# Editing a minibinder against UPF0235 protein E6J67_04260

The target is the bacterial UPF0235 protein E6J67_04260.

Target sequence: MVSKSDRAIKGAHVSIYRWVGPDLEISVHAQPGARRTETHGIHAEAIRIRIAARAVDGAANDALLGFLAEALRVPRRRCVLISGARSRKKQVRIESPDPARAQRTLAQWLQTSS

Starting minibinder: SKEEKRRARAVRKFYRKIEKFIKKAKKSKNPEVKQMLEVLKDTLRLAKSQKDYESEVFQVFVANVNYWKGRIEKELKKDKRRKKKKKKKR

The predicted pose of the binder on its target:
Amino acid sequence: MVSKSDRAIKGAHVSIYRWVGPDLEISVHAQPGARRTETHGIHAEAIRIRIAARAVDGAANDALLGFLAEALRVPRRRCVLISGARSRKKQVRIESPDPARAQRTLAQWLQTSS
Amino acid sequence: SKEEKRRARAVRKFYRKIEKFIKKAKKSKNPEVKQMLEVLKDTLRLAKSQKDYESEVFQVFVANVNYWKGRIEKELKKDKRRKKKKKKKR
């Protein structure tokens, strides 16, 4: 018999962020067209990020990945958009960030929701 | 409510379990364990700062406490195997 907790709870349902081996996967709710790129709390089980770029020709996606790379101190190429290229709800993989730095950054974003 | 009180007790029991684990793991001289312990301790502090035990933020911090505990356990097991292997070669 499979336990109730095993069936009821999977990361796909609720996971603002999670570790997958050495990599960090983050759920993002992107808001293009902002004056500056910044985090702005949590929305729909994702970190809300305002993006200083228009939603044209992938510019917002590029700005988002650049912001995350800077914040998590990894090279830009280690930030990969794994889903949501044409959606506000996105999944981003950060390859092998430093865990202590990543934890501090994520905690700041989760606790300063404004 | 009865359910809120039961959940609060379960959360406190969870914290005590993690705190006991931290005390035990602090004895390790392995630098990787020491680094992961700092992340674990910080994550536990963040979980404790949450008021709503049903919030997604609380659940994320709890999940990460468990993740880092598991990573530390795995590393401690590797250390025991290395020490056992060294003894056999003597």

The structures and binding effects described here may be plausible, but all are computed and none is measured.

## T43N + E56Y

Together, T43N + E56Y are predicted to be damaging relative to the starting design, our first baseline. Thr43, in the binder's second helix, only grazes the target's Gln103, while Glu56, in its third, rests against the target's like-charged Glu45. The edited binder has no reliable modelled pose. Tyrosine may be too bulky beside Glu45, but either edit could be responsible.

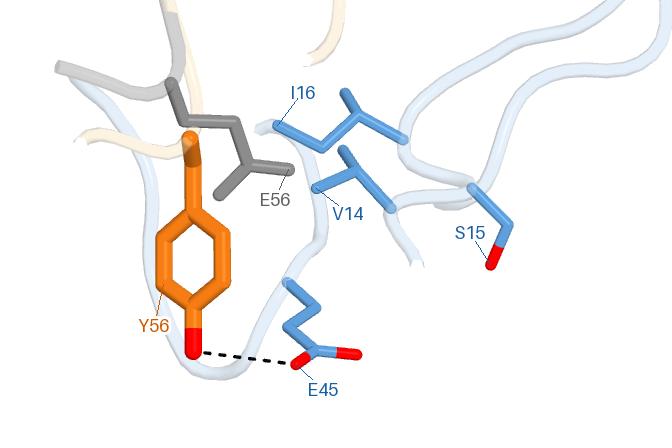
E56Y near the target's Val14, Ser15, Ile16 and Glu45, with the old side chain gray, the new one orange and target residues blue. Here and below, any dashes link polar atoms that lie close in one sampled model; a bond that most other predictions lack is treated as absent in the text.

## V39S + F61M

V39S + F61M is predicted to be severely damaging. In the baseline, both positions lean on a target helix: Val39 against Ala100 and Gln103, Phe61 against Leu110. Serine is smaller and more polar than valine, and methionine swaps a flat ring for a flexible chain. Either could loosen the packing, and the design has no dependable placement on the target.

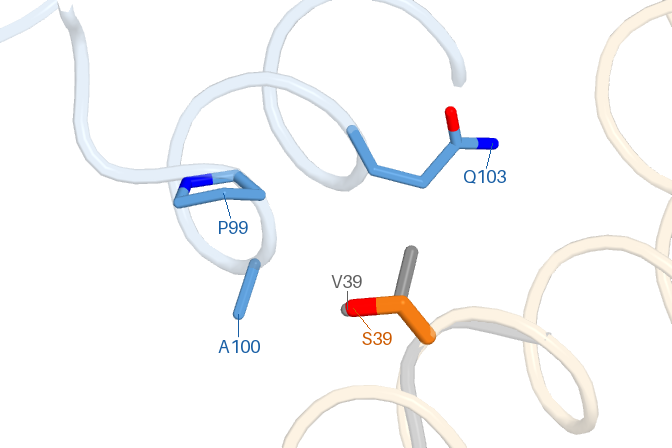
V39S laid onto the baseline's pose, with the target's Pro99, Ala100 and Gln103.

## N64Q

N64Q is predicted to be tolerated, with no real gain. Asn64, in the third helix, hydrogen-bonds to the target's strand residues Tyr17 and Trp19. The longer glutamine keeps the Trp19 bond and still lies against Tyr17, but no longer bonds to it.

Elsewhere, the binder's Val57 and Val60 gain packing on the target's Leu110, and Phe61 on Ala107, while the binder's Tyr67 loses its hydrogen bond to the Gly21 backbone. These shifts seem to cancel, and the baseline stays.

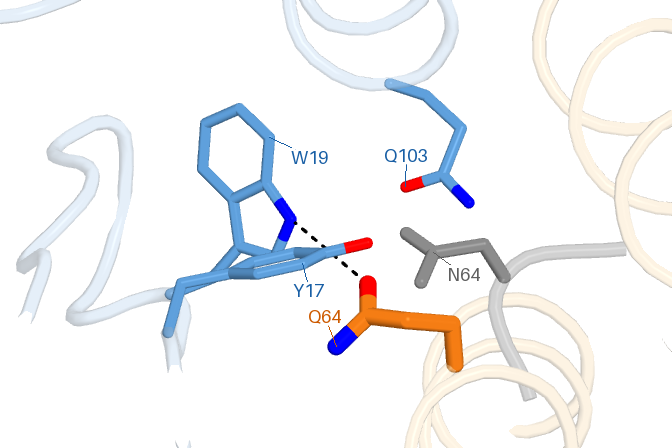
N64Q with the target's Tyr17, Trp19 and Gln103.

## E56K

The prediction for E56K is neutral: the edit is tolerated but not kept. Lysine replaces the like-charge pairing with a salt bridge to the target's Glu45. That looks attractive, yet a flexible side chain pays to be held still and to shed its water, which may offset the benefit.

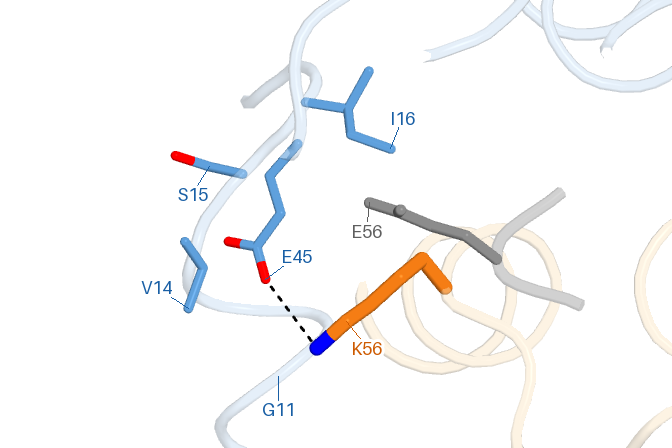
E56K with the target's Gly11, Val14, Ser15, Ile16 and Glu45.

## V60I

Adding a single carbon with V60I is predicted to be damaging. Val60 sits in the third helix against the target's Ile16 and Tyr17. Isoleucine keeps those contacts and reaches Leu110, while the binder's Phe61 picks up the target's Ala107. The contacts don't explain the setback, though the space may simply fit valine better.

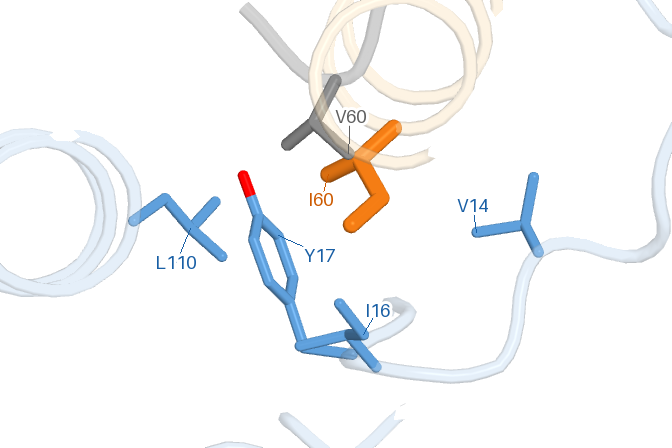
V60I with the target's Val14, Ile16, Tyr17 and Leu110.

## D42K + F61L

Severe damage is predicted for D42K + F61L. The binder's Asp42, in the second helix, only brushes the target's Gln103, and lysine reverses its charge. Leucine keeps position 61 hydrophobic but removes the ring that meets the target's Leu110. No convincing pose emerges. Losing the ring is a plausible cause, although the charge reversal can't be ruled out.

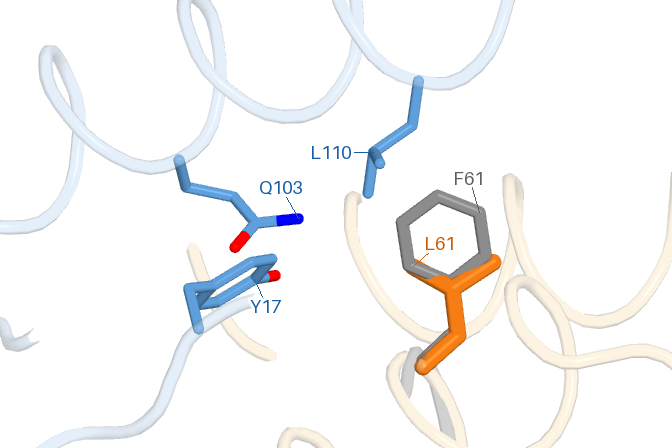
F61L laid onto the baseline's pose, with the target's Tyr17, Gln103 and Leu110.

## V57Y + N64A

The pair V57Y + N64A is also predicted to be severely damaging. Val57, in the third helix, lightly touches the target's Ile42 and Leu110, and tyrosine needs much more room. Alanine at binder position 64 has no polar group to offer the target's Tyr17 or Trp19. Crowding, lost hydrogen bonds or both might explain why the binder finds no clear pose.

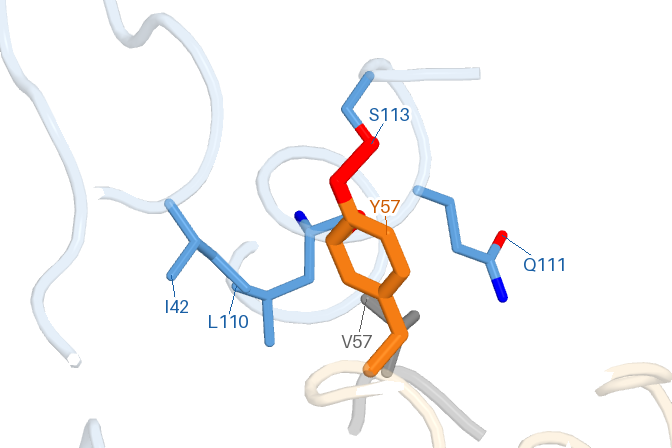
V57Y with the target's Ile42, Leu110, Gln111 and Ser113.

## F61S + N64V

Combining F61S + N64V is predicted to be highly damaging. Serine removes most of the side chain that covers the target's Leu110. Valine is about the size of asparagine, but its side chain cannot hydrogen-bond to Tyr17 or Trp19. The complex can't be modelled with confidence, and the two effects can't be separated.

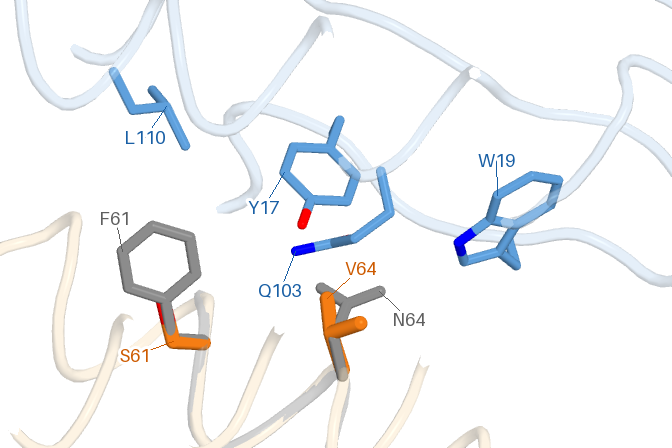
F61S + N64V laid onto the baseline's pose, with the target's Tyr17, Trp19, Gln103 and Leu110.

## E56A

E56A is predicted to be advantageous, and becomes the new baseline. Where glutamate pressed a negative charge against the target's Glu45, alanine only skims that residue and Ile16, both in loops. Removing the repulsion is probably not the whole story, since lysine removes it too without a gain. This spot seems to prefer a small, uncharged side chain, and alanine also suits a helix well.

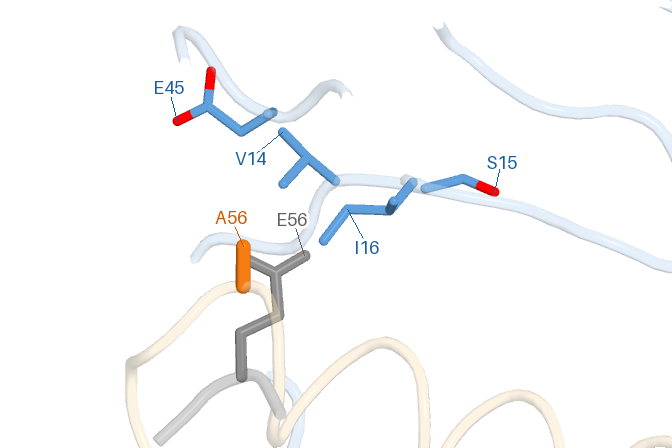
E56A with the target's Val14, Ser15, Ile16 and Glu45.

## K13A + N64T

On top of E56A, K13A + N64T is predicted to be advantageous, so both edits carry forward. Position 13, in the binder's first helix, has no lasting target contact as either lysine or alanine. In this baseline, Asn64 lies against the target's Tyr17 and hydrogen-bonds to Trp19. Threonine keeps the packing but bonds to Tyr17 instead.

The binder's Val39 also loses contact with the target's Pro99, and Leu46 with Ala107. Threonine's compact mix of hydroxyl and methyl may suit the strand, but neither edit is tested alone, so the credit belongs to the pair.

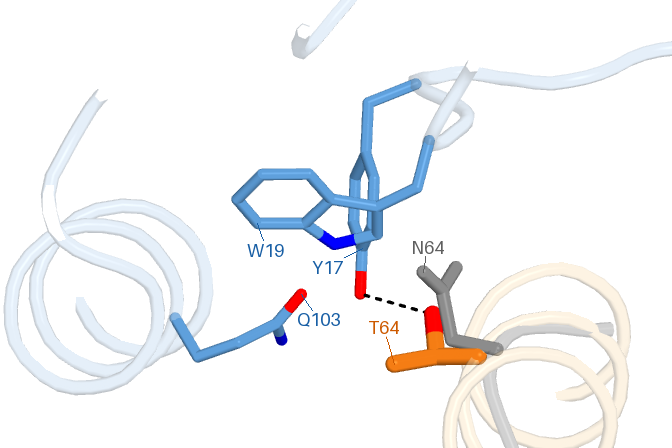
N64T with the target's Tyr17, Trp19 and Gln103.

## G70K

G70K is predicted to be tolerated, leaving the baseline as it is. Position 70 lies in the third helix and makes no sustained target contact before or after. Lysine generally favors a helix more than glycine does, but that brings no evident benefit here.

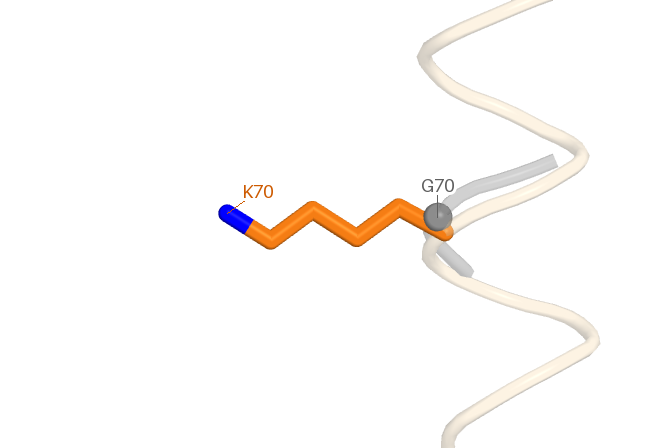
G70K, with no target residue close enough to be drawn.

## N66I

Little changes with N66I, which is predicted to be tolerated and is not kept. Asn66, in the third helix, hardly touches the target's Asp6. Isoleucine packs against Val2, Asp6 and Lys10 near the target's N-terminus, but the binder's Val11 loses contact with the target's Ile9. One patch of packing may just be replacing another.

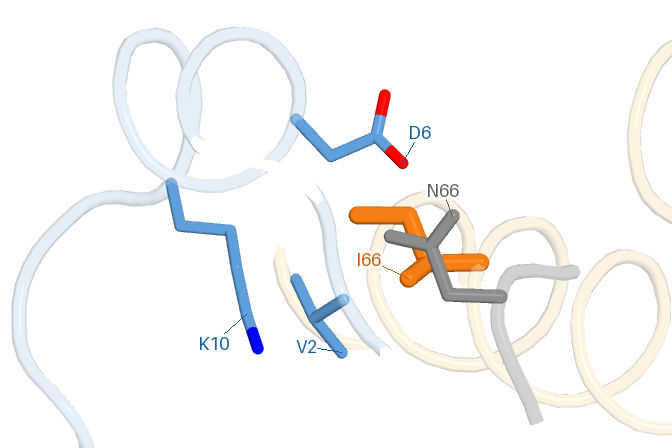
N66I with the target's Val2, Asp6 and Lys10.

## Q59M

Q59M is predicted to be tolerated, and the baseline stands. The third helix's Gln59 hydrogen-bonds to the backbone of the target's Ile9 and Gly11, and rests on Lys10 and Gly11. Methionine lacks the amide and holds no steady contact. Giving these interactions up costs little, which suggests they add little overall.

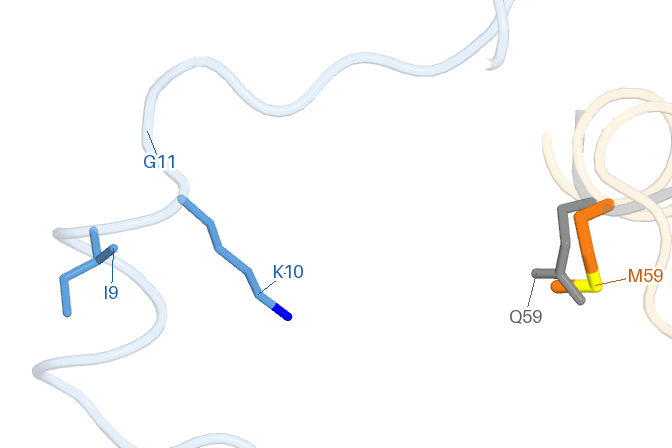
Q59M with the target's Ile9, Lys10 and Gly11.

## F61Y

F61Y is predicted to be advantageous and joins the baseline. Like phenylalanine, tyrosine packs against the target's Leu110, preserving the aromatic ring that the methionine, leucine and serine designs all lack. No new contact explains the gain. The hydroxyl may make the ring's edge more comfortable in water.

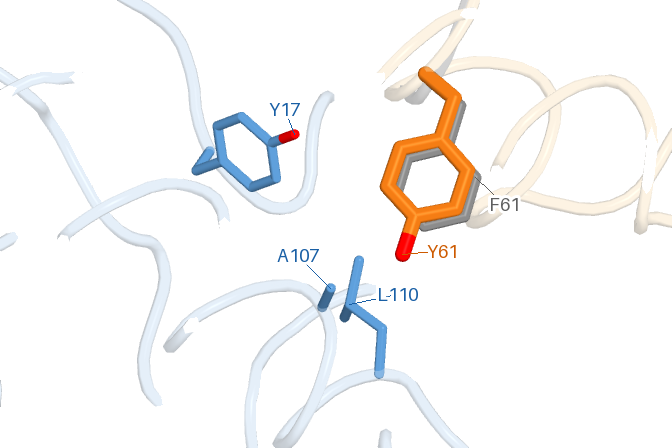
F61Y with the target's Tyr17, Ala107 and Leu110.

## A10E

For A10E, the prediction is no appreciable change: tolerated, but not adopted. The binder's Ala10, in the first helix, glances off the target's helical Ser5, Ala8 and Ile9. Glutamate makes no persistent contact, while the binder's Ala56 settles against the target's Glu45. Position 10 appears to be peripheral.

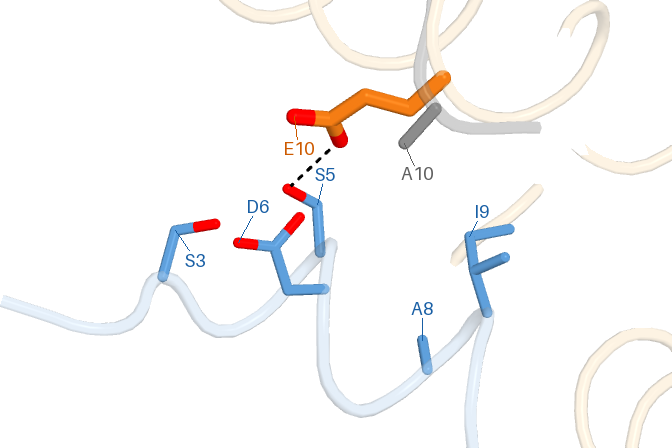
A10E with the target's Ser3, Ser5, Asp6, Ala8 and Ile9.

## T64M

On its own, T64M is predicted to be severely damaging. Thr64 both packs against and hydrogen-bonds to the target's Tyr17, and with methionine the binder has no trustworthy pose. Length alone is an unlikely cause, since glutamine is tolerated in the starting design. Missing polarity fits better: asparagine, glutamine and threonine all bond to the strand, while every design with a nonpolar residue here fares far worse.

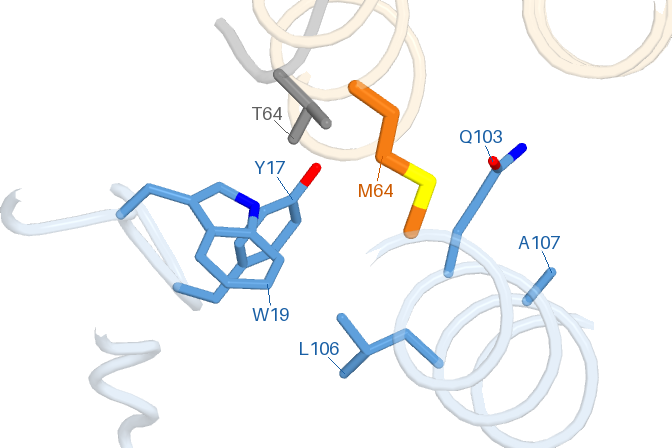
T64M with the target's Tyr17, Trp19, Gln103, Leu106 and Ala107.

## N66K

N66K is predicted to be tolerated without improving on the baseline, so it is left out. Asn66 has no stable target contact in this baseline. Lysine just reaches the target's Ile9, and the binder's Ala56 gains packing on Glu45. As with isoleucine, position 66 seems to matter little.

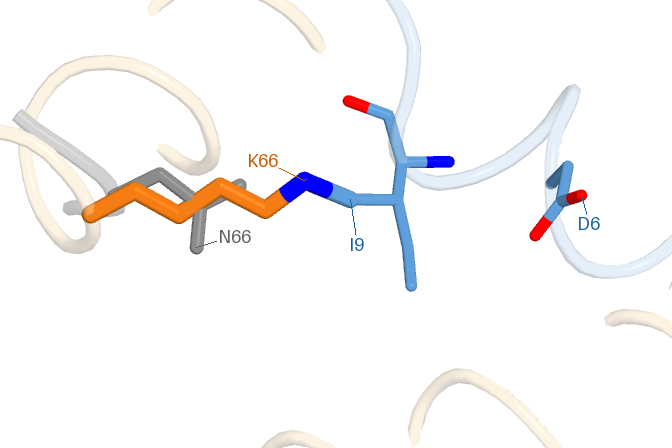
N66K with the target's Asp6 and Ile9.

## The final design

The best design carries K13A + E56A + N64T + F61Y. It is predicted to be far better than the start, with a confidently modelled interface.

Final sequence: SKEEKRRARAVRAFYRKIEKFIKKAKKSKNPEVKQMLEVLKDTLRLAKSQKDYESAVFQVYVATVNYWKGRIEKELKKDKRRKKKKKKKR

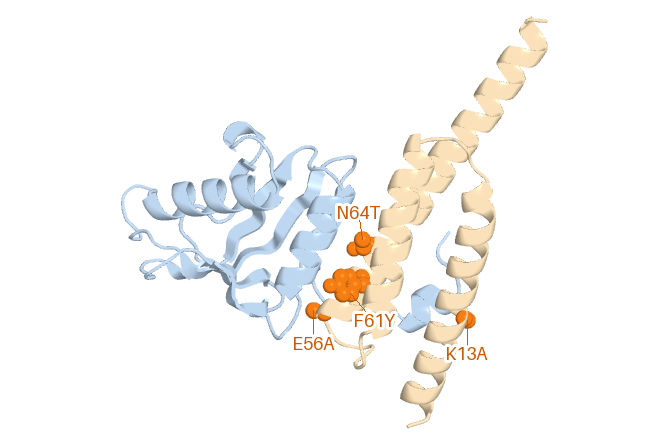
The whole final complex, with the target pale blue, the binder pale orange and side chains that differ from the start as orange spheres.

## What this target wants

The predictions favor a binder whose third helix carries most of the interface. Facing the target's strand, position 64 wants a polar side chain that can hydrogen-bond to Tyr17 or Trp19, such as the final threonine. Position 60, against Tyr17, prefers valine to isoleucine. Facing the target's Leu110, position 61 appears to want an aromatic ring, preferably tyrosine, with Val57 alongside. Position 56, near the target's Ile16 and Glu45, does best small and uncharged.

Further along, the binder's Tyr67 and Trp68 pack on the target's Trp19, Trp68 also meets Pro99, and Tyr67 and Arg71 bond to the Gly21 backbone. The second helix sets Val39 against the target's Pro99, Ala100 and Gln103, and Leu46 against Ala107. From the first helix, Val11 and Phe14 cover the target's Ile9, while Lys17 bonds to Ser3 and forms a salt bridge with Asp6. None of these binder residues is edited alone, so their roles rest on the modelled structure. Binder positions 10, 59, 66 and 70 accept the substitutions tried.

The predictions argue against a nonpolar residue at binder position 64 and extra bulk at 60. Losing the ring at 61, serine at 39 and tyrosine at 56 or 57 also look risky, although each appears only alongside another edit.